Designing a minibinder against a Streptomyces WXG100 protein

The target was a WXG100 family type VII secretion target from Streptomyces.

Target sequence: MTITKIGDVTNHRALLQALNTIRAEVEARQEDVDNLAAWSGEMAERMRRIAEELKALNVDNYTVGNITMLGDLIDGQKTAADAYKNATDISVNQAESAARTAHRNHGRIQDAVDDADVPMATNTFYSAE

Starting binder sequence: MLKEFMRSFERTLKFLEKIIDQIDSDSVDTDDDVREYLYRFLRWIFDRLSRRFDSLFDFSAAD

Modelled complex:
């Protein structure tokens, strides 16, 4: 049986494809998580305002407390989203650092980086916020 | 970390649904206008969070 030899080559290619798939999923998830975090922050602020308005209208304390707790839960979701994004950002930055170091060492590999304006990194995303 | 994030998200959605049910069952002591505003706002939040949850975790549920 030569499955081990064929499996080695196939496992290597399958591993690289799986890592690329995971990376693409992480990057797409980053965008969605970032949007969730921004929206959650805005909604938590609105919840706090609504809780104050309900209190001013003498709505029962149980209901006001529930709205306040909902705001806290949504803030917690923002915090968790930010933490998750930071963990994935660190992984991306480490990969980019390694690529940049390899580029520096070779001097003229610059063409791919210079020409590429990394497909996901355009000037527009920096200027958007 | 992903499973904990998903469970926290689901807990928020369930809590939201519970509050909406309380408002809908007339157990909130307040004016009808205030109750209606709160109901519509929480329904809107619930819908937006549910859609974001489905989008965010779609491929993690591919099993």
């Amino acid at each position: 049986m030569t499955i081990t030899k064929i499996g080695d080559v196939t496992n290597h290619r399958a591993l690289l494809q799986a890592l690329n798939t995971i990376r693409a999923e992480v990057e797409a998830r980053q965008e969605d998580v970032d949007n969730l975090a921004a929206w959650s922050g805005e909604m938590a602020e609105r919840m706090r305002r609504i809780a104050e308005e309900l209190k001013a209208l003498n709505v029962d304390n149980y209901t006001v407390g529930n709205i306040t707790m909902l705001g806290d839960l949504i803030d917690g979701q923002k915090t968790a989203a930010d933490a998750y994004k930071n963990a994935t950002d660190i992984s991306v930055n480490q990969a980019e650092s390694a690529a940049r170091t390899a580029h520096r060492n070779h001097g003229r590999i610059q063409d791919a980086v210079d020409d590429a304006d990394v497909p996901m990194a355009t000037n527009t995303f920096y200027s958007a916020e | 970390m992903l499973k904990e994030f998903m469970r926290s998200f689901e807990r928020t959605l369930k809590f939201l649904e519970k509050i909406i049910d309380q408002i809908d069952s007339d157990s909130v002591d307040t004016d009808d206008d205030v109750r209606e505003y709160l109901y519509r706002f929480l329904r809107w939040i619930f819908d937006r969070l549910s859609r974001r949850f489905d989008s965010l975790f779609d491929f993690s549920a591919a099993d």

All structures and binding outcomes described here were predicted by computation, and none was measured.

The first candidate changed the binder's F to L at position 15, in its first helix, and ranked about level with the starting design. The phenylalanine had rested against the target's N66, M69, L70 and L73. Leucine kept all but N66, and binder T12 gained a hydrogen bond to target Q77. An aromatic ring seemed dispensable here. The starting design remained the parent, the best design so far and the base for the next candidate.

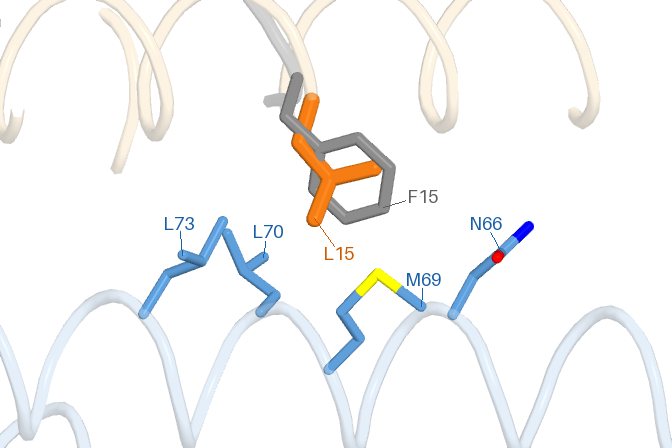
F to L at position 15 beside target N66, M69, L70 and L73, with the old side chain in gray, the new one in orange and target residues in blue. These views use one predicted model apiece and draw its polar contacts as dashes; the description keeps to bonds found in a majority of the models.

The next candidate combined F to L at position 5 with I to V at position 45, and it scored above the parent. In the first helix, L5 covered target L36, A80 and A81 just as phenylalanine had. In the second, the shorter V45 kept target M47 but gave up W39 and M43, while binder F41 picked up M43. Smaller hydrophobic side chains may have let the helices settle more comfortably, though neither replacement could be credited alone. Both were carried forward.

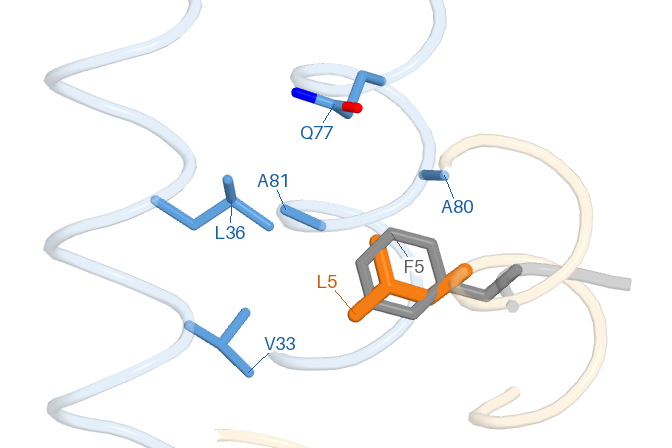
F to L at position 5, with target V33, L36, Q77, A80 and A81.

Four replacements then came together: M to Y at position 1, R to K at position 11, F to W at position 41 and L to F at position 42. This candidate ranked far lower than the parent and could not be placed reliably on the target. Binder M1 and R11 had only grazed the surface, but F41 had nestled among target M43, R46, M47 and I50, and L42 had met target I67. Enlarging both second-helix neighbours may have crowded that region, though the other replacements could also have contributed.

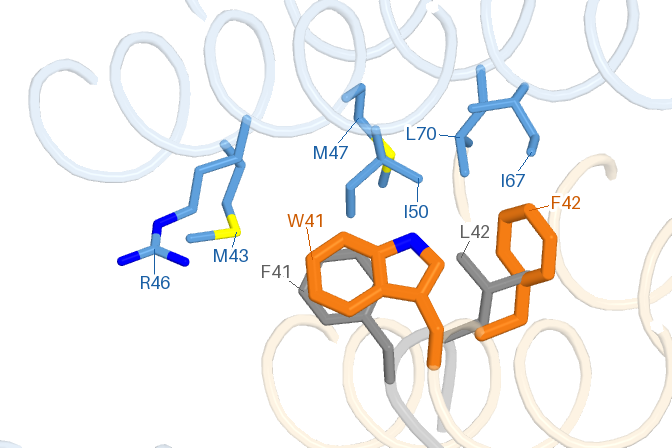
F to W at position 41 and L to F at position 42, with target M43, R46, M47, I50, I67 and L70.

Another candidate carried E to R at position 4, F to E at position 9, S to T at position 27 and V to A at position 45. It scored far below the parent, with no dependable binding arrangement. Binder E4 and S27 had made little or no contact, whereas F9 had lain against target L36 and Q77, and V45 against target M47. Putting a charge in place of a ring while trimming the valine plausibly removed too much hydrophobic surface, but the effects could not be separated.

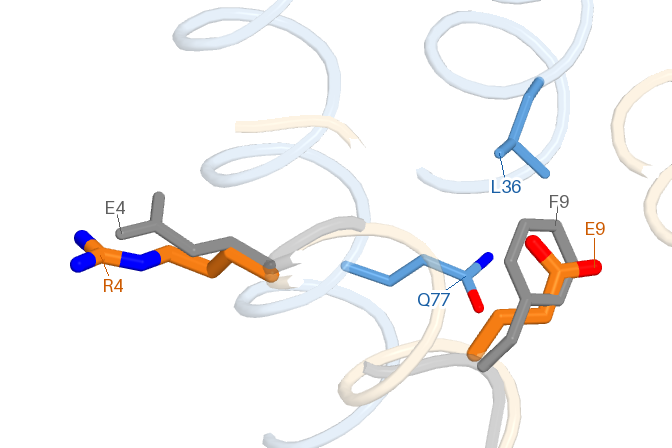
F to E at position 9 and E to R at position 4, with target L36 and Q77.

With L to Y at position 5 and F to Y at position 15, the design ranked lower than the parent. Binder Y5 kept target A80 and A81, lost L36 and reached V33 and Y84. Binder Y15 kept target M69, L70 and L73 but lost N66. Elsewhere, binder W44 and R48 gained contact with target W39, and R52 with target L36. The added contacts did not pay off, perhaps because the bulky, hydroxyl-tipped rings fitted these mostly nonpolar patches poorly.

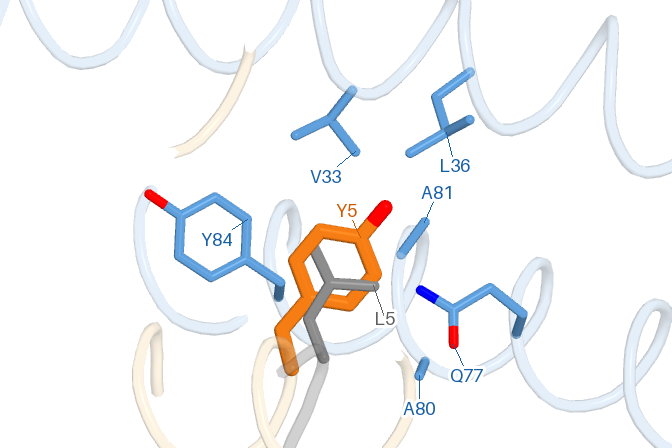
L to Y at position 5, with target V33, L36, Q77, A80, A81 and Y84.

Changing L to F at position 16, in the first helix, gave a candidate that scored below the parent. Leucine had touched target L70, and phenylalanine also reached M47 and I74, but the binder shifted. Its V45 and R48 gained contact with target W39, while Q22 lost a hydrogen bond to target Y62 and F41 lost target M43. The ring apparently needed more room than the existing arrangement offered.

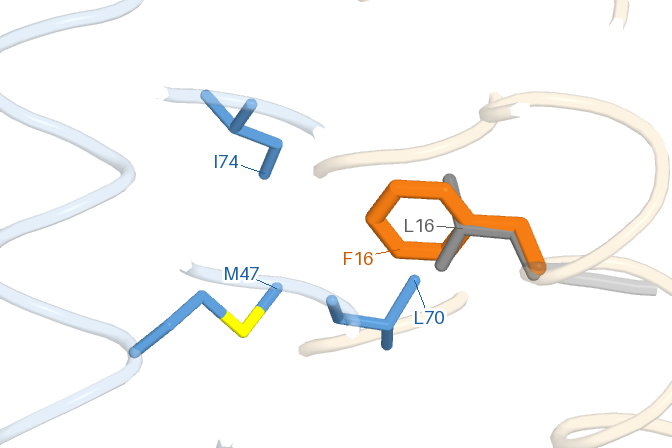
L to F at position 16, with the old binder overlaid on the new pose beside target M47, L70 and I74.

A lone replacement of M to F at position 1 put the next candidate far below the parent. Methionine, at the binder's nonhelical tip, had only brushed target Y84, yet with phenylalanine no trustworthy complex emerged. So light a contact did not explain so large a drop.

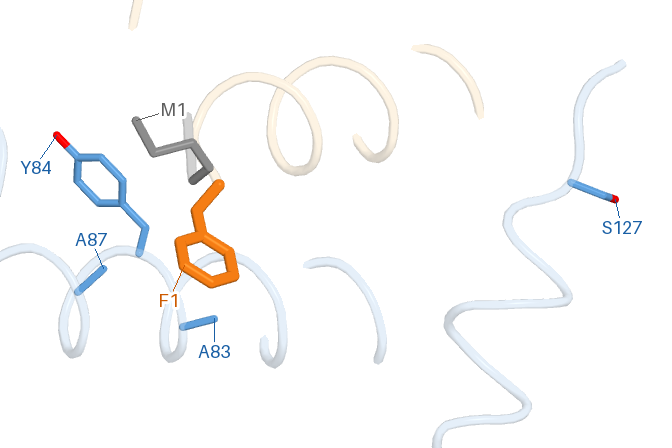
M to F at position 1, with target A83, Y84, A87 and S127.

Next came L to W at position 2 and V to D at position 45. The pair ranked far lower than the parent and left the binder's placement uncertain. Binder L2 had leaned on target Y84, and V45 on target M47. Burying aspartate beside methionine would strip water from a charge without offering it a partner, a likely cost, although the large tryptophan may have mattered too.

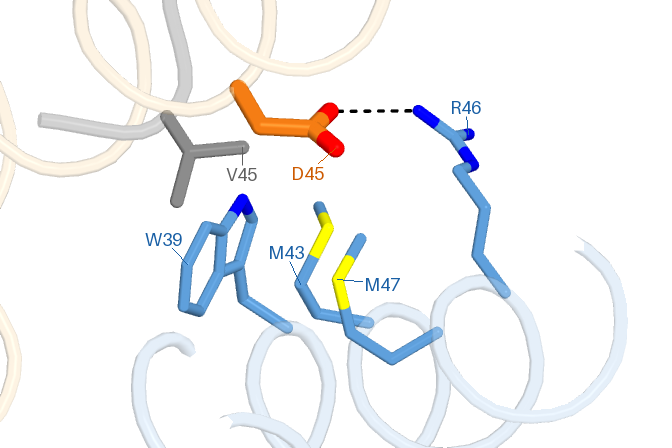
V to D at position 45, with target W39, M43, R46 and M47.

The candidate with T to V at position 12 ranked higher than the parent. Threonine, in the first helix, had made only glancing contact with target L70, L73, I74 and Q77. Valine sat firmly against L73, I74 and Q77, while binder F9 lost its contact with Q77. Valine has nearly the shape of threonine, with a methyl in place of the hydroxyl, which probably suited the target's leucine and isoleucine better. This became the parent.

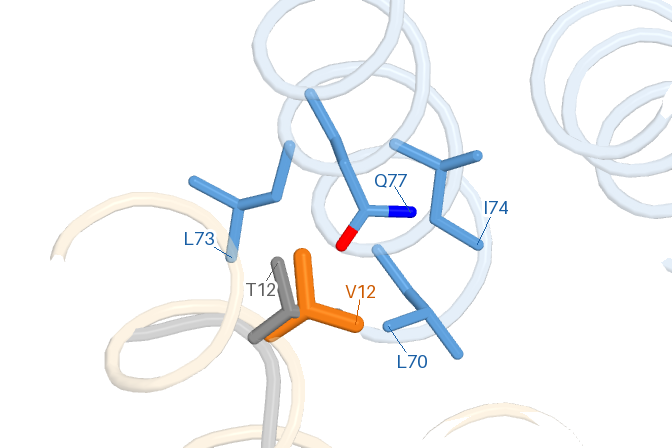
T to V at position 12, with target L70, L73, I74 and Q77.

Pairing L to I at position 2 with L to Q at position 42 produced a candidate that scored far below the parent and had no reliable docked structure. In the parent, binder L2 contacted target Y84, and L42 now lay against target M47. A polar amide in that hydrophobic part of the second helix was the larger chemical change and the likelier cause, though it was not tested alone.

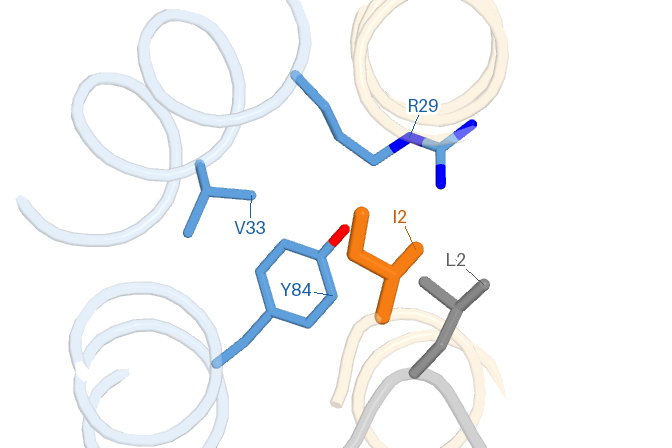
L to I at position 2, with the candidate overlaid on the earlier design's pose beside target R29, V33 and Y84.

The following candidate had L to I at position 16 and S to K at position 55, and it scored above the parent. Binder I16 kept leucine's contact with target L70. Late in the second helix, serine had scarcely reached target D32, whereas the longer, positively charged lysine lay against it and formed a salt bridge. That pairing offered a plausible reason for the gain, although isoleucine may have shared in it. Both replacements were kept.

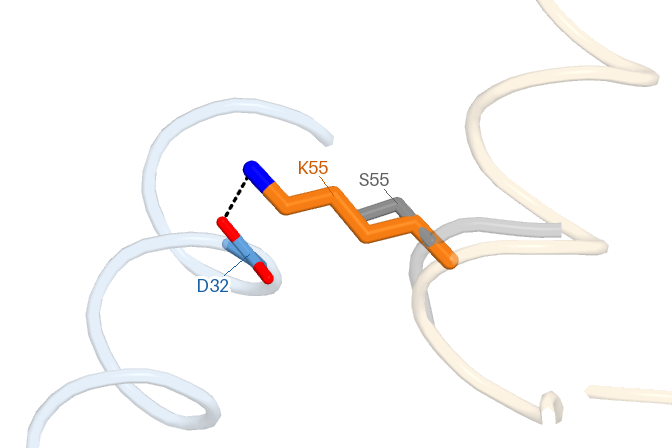
S to K at position 55, with target D32.

One residue along, L to K at position 56 ranked lower than the parent. Leucine had rested on target D32, and the new lysine kept that contact and added a salt bridge. However, binder K55 lost both its contact and its bridge to D32. Binder F9 gained target Q77 and Q22 gained target Y62, without making up the difference. The second lysine seemed merely to take over its neighbour's partner, at the price of a hydrophobic side chain.

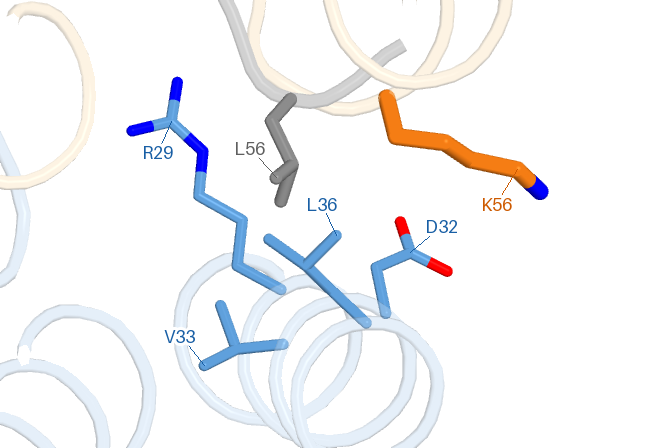
L to K at position 56, with target R29, D32, V33 and L36.

Replacing D with S at position 63 left the ranking essentially unchanged. Neither residue, at the very end of the binder, made a lasting contact with the target, so the lost charge probably had little to act on. The parent stayed as it was.

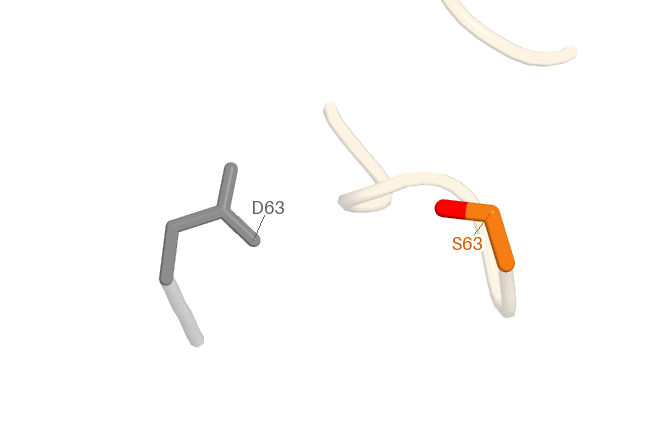
D to S at position 63, with the old binder overlaid on the new pose and no target residue near enough to draw.

A broader candidate combined F to Q at position 15, D to K at position 29, L to N at position 49 and D to S at position 63. It ranked higher than the parent. Binder Q15 still lay along target M69, L70 and L73, and now hydrogen bonded to the backbone of N66. In the second helix, N49 kept leucine's contact with target W39 and added a hydrogen bond to target Q77. In the loop, K29 only skimmed target V59 and D60, but it removed a negative charge that had sat near D60.

Elsewhere, binder R11, Q22 and R48 gained packing against target L73, Y62 and W39, respectively. Binder F9 lost target L36, F41 lost target M43, and Q22 lost its hydrogen bond to Y62. Amides that preserved packing while finding polar partners may have helped, as may reduced charge repulsion, but no single replacement could claim the gain. All four passed into the new parent.

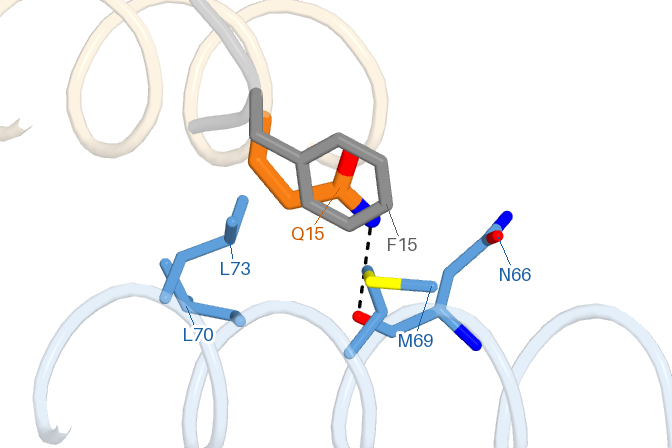
F to Q at position 15, with target N66, M69, L70 and L73.

With Q to M at position 22, the next candidate scored on a par with the parent. Glutamine, late in the first helix, had touched target Y62 and hydrogen bonded to T63 and N66. Methionine lay against the same residues without those bonds, while binder Q15 and K18 gained hydrogen bonds to N66. The exchanges seemed to balance, and the parent kept its glutamine.

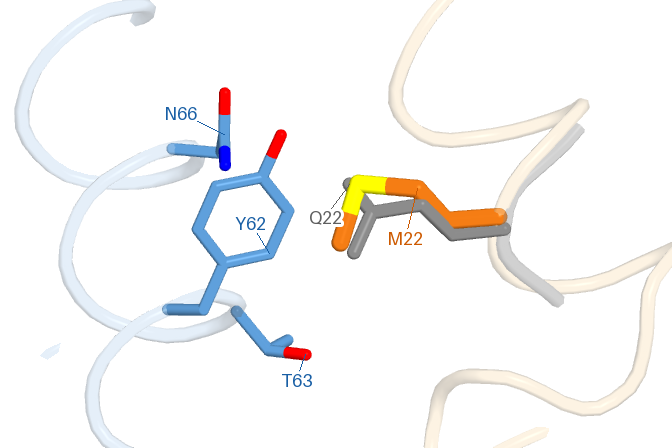
Q to M at position 22, with target Y62, T63 and N66.

Changing V to M at position 34, early in the second helix, also made no real difference to the ranking. Valine had contacted target L57, and the longer methionine reached L54 as well. Any benefit may have been offset by the cost of ordering a flexible side chain. The replacement was not kept.

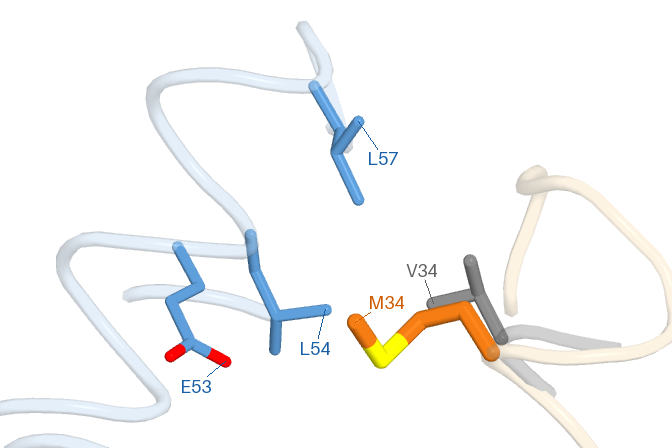
V to M at position 34, with target E53, L54 and L57.

A candidate with R to Y at position 11 and L to E at position 42 scored far below the parent and yielded no credible placement on the target. Binder R11 had lain against target L73, while L42 by now only brushed target M47 and L70. Glutamate may have been costly in those nonpolar surroundings or disturbed the binder's own helix packing, though tyrosine could not be cleared of blame.

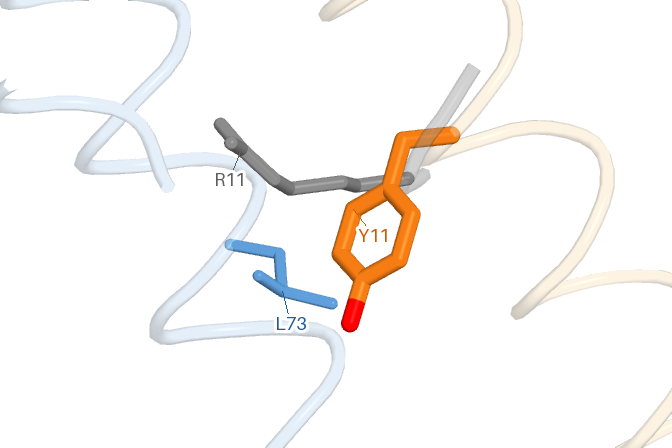
R to Y at position 11, with target L73.

The best design overall was therefore the candidate that introduced Q15, K29, N49 and S63 on top of L5, V45, V12, I16 and K55. It ranked far higher than the starting design, and its interface was predicted with confidence.

Final binder sequence: MLKELMRSFERVLKQIEKIIDQIDSDSVKTDDDVREYLYRFLRWVFDRNSRRFDKLFDFSAAS

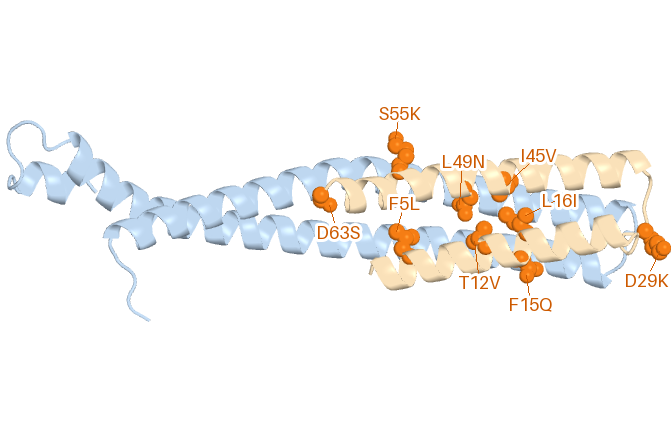
The final complex, with the target in pale blue, the binder in pale orange and side chains that differ from the start as orange spheres.

Against this target, the predictions favored two helices with modestly sized hydrophobic side chains at the interface. On the first, binder L5 met target A80, A81 and Y84, while V12, I16 and I19 followed the target's I67, L70, L73 and I74. On the second, binder F41, W44 and V45 covered the patch of target W39, M43, M47 and I50, and F53, L56 and F59 extended the interface past target L36, V33 and R29. Polar residues fitted where they had partners: binder Q15 and Q22 near target N66, N49 near target Q77, and a single lysine, K55, beside target D32. Positions 15, 22, 34 and 63 tolerated some variety.

The predictions disfavored phenylalanine at binder positions 1 and 16 and a competing lysine at 56. With less certainty, because these came in combinations, they also argued against tyrosines at 5 and 15, acidic residues at 9 or 45, alanine at 45, and replacing L2 or L42. Overall, they favored a close fit and well-partnered polar groups over extra bulk.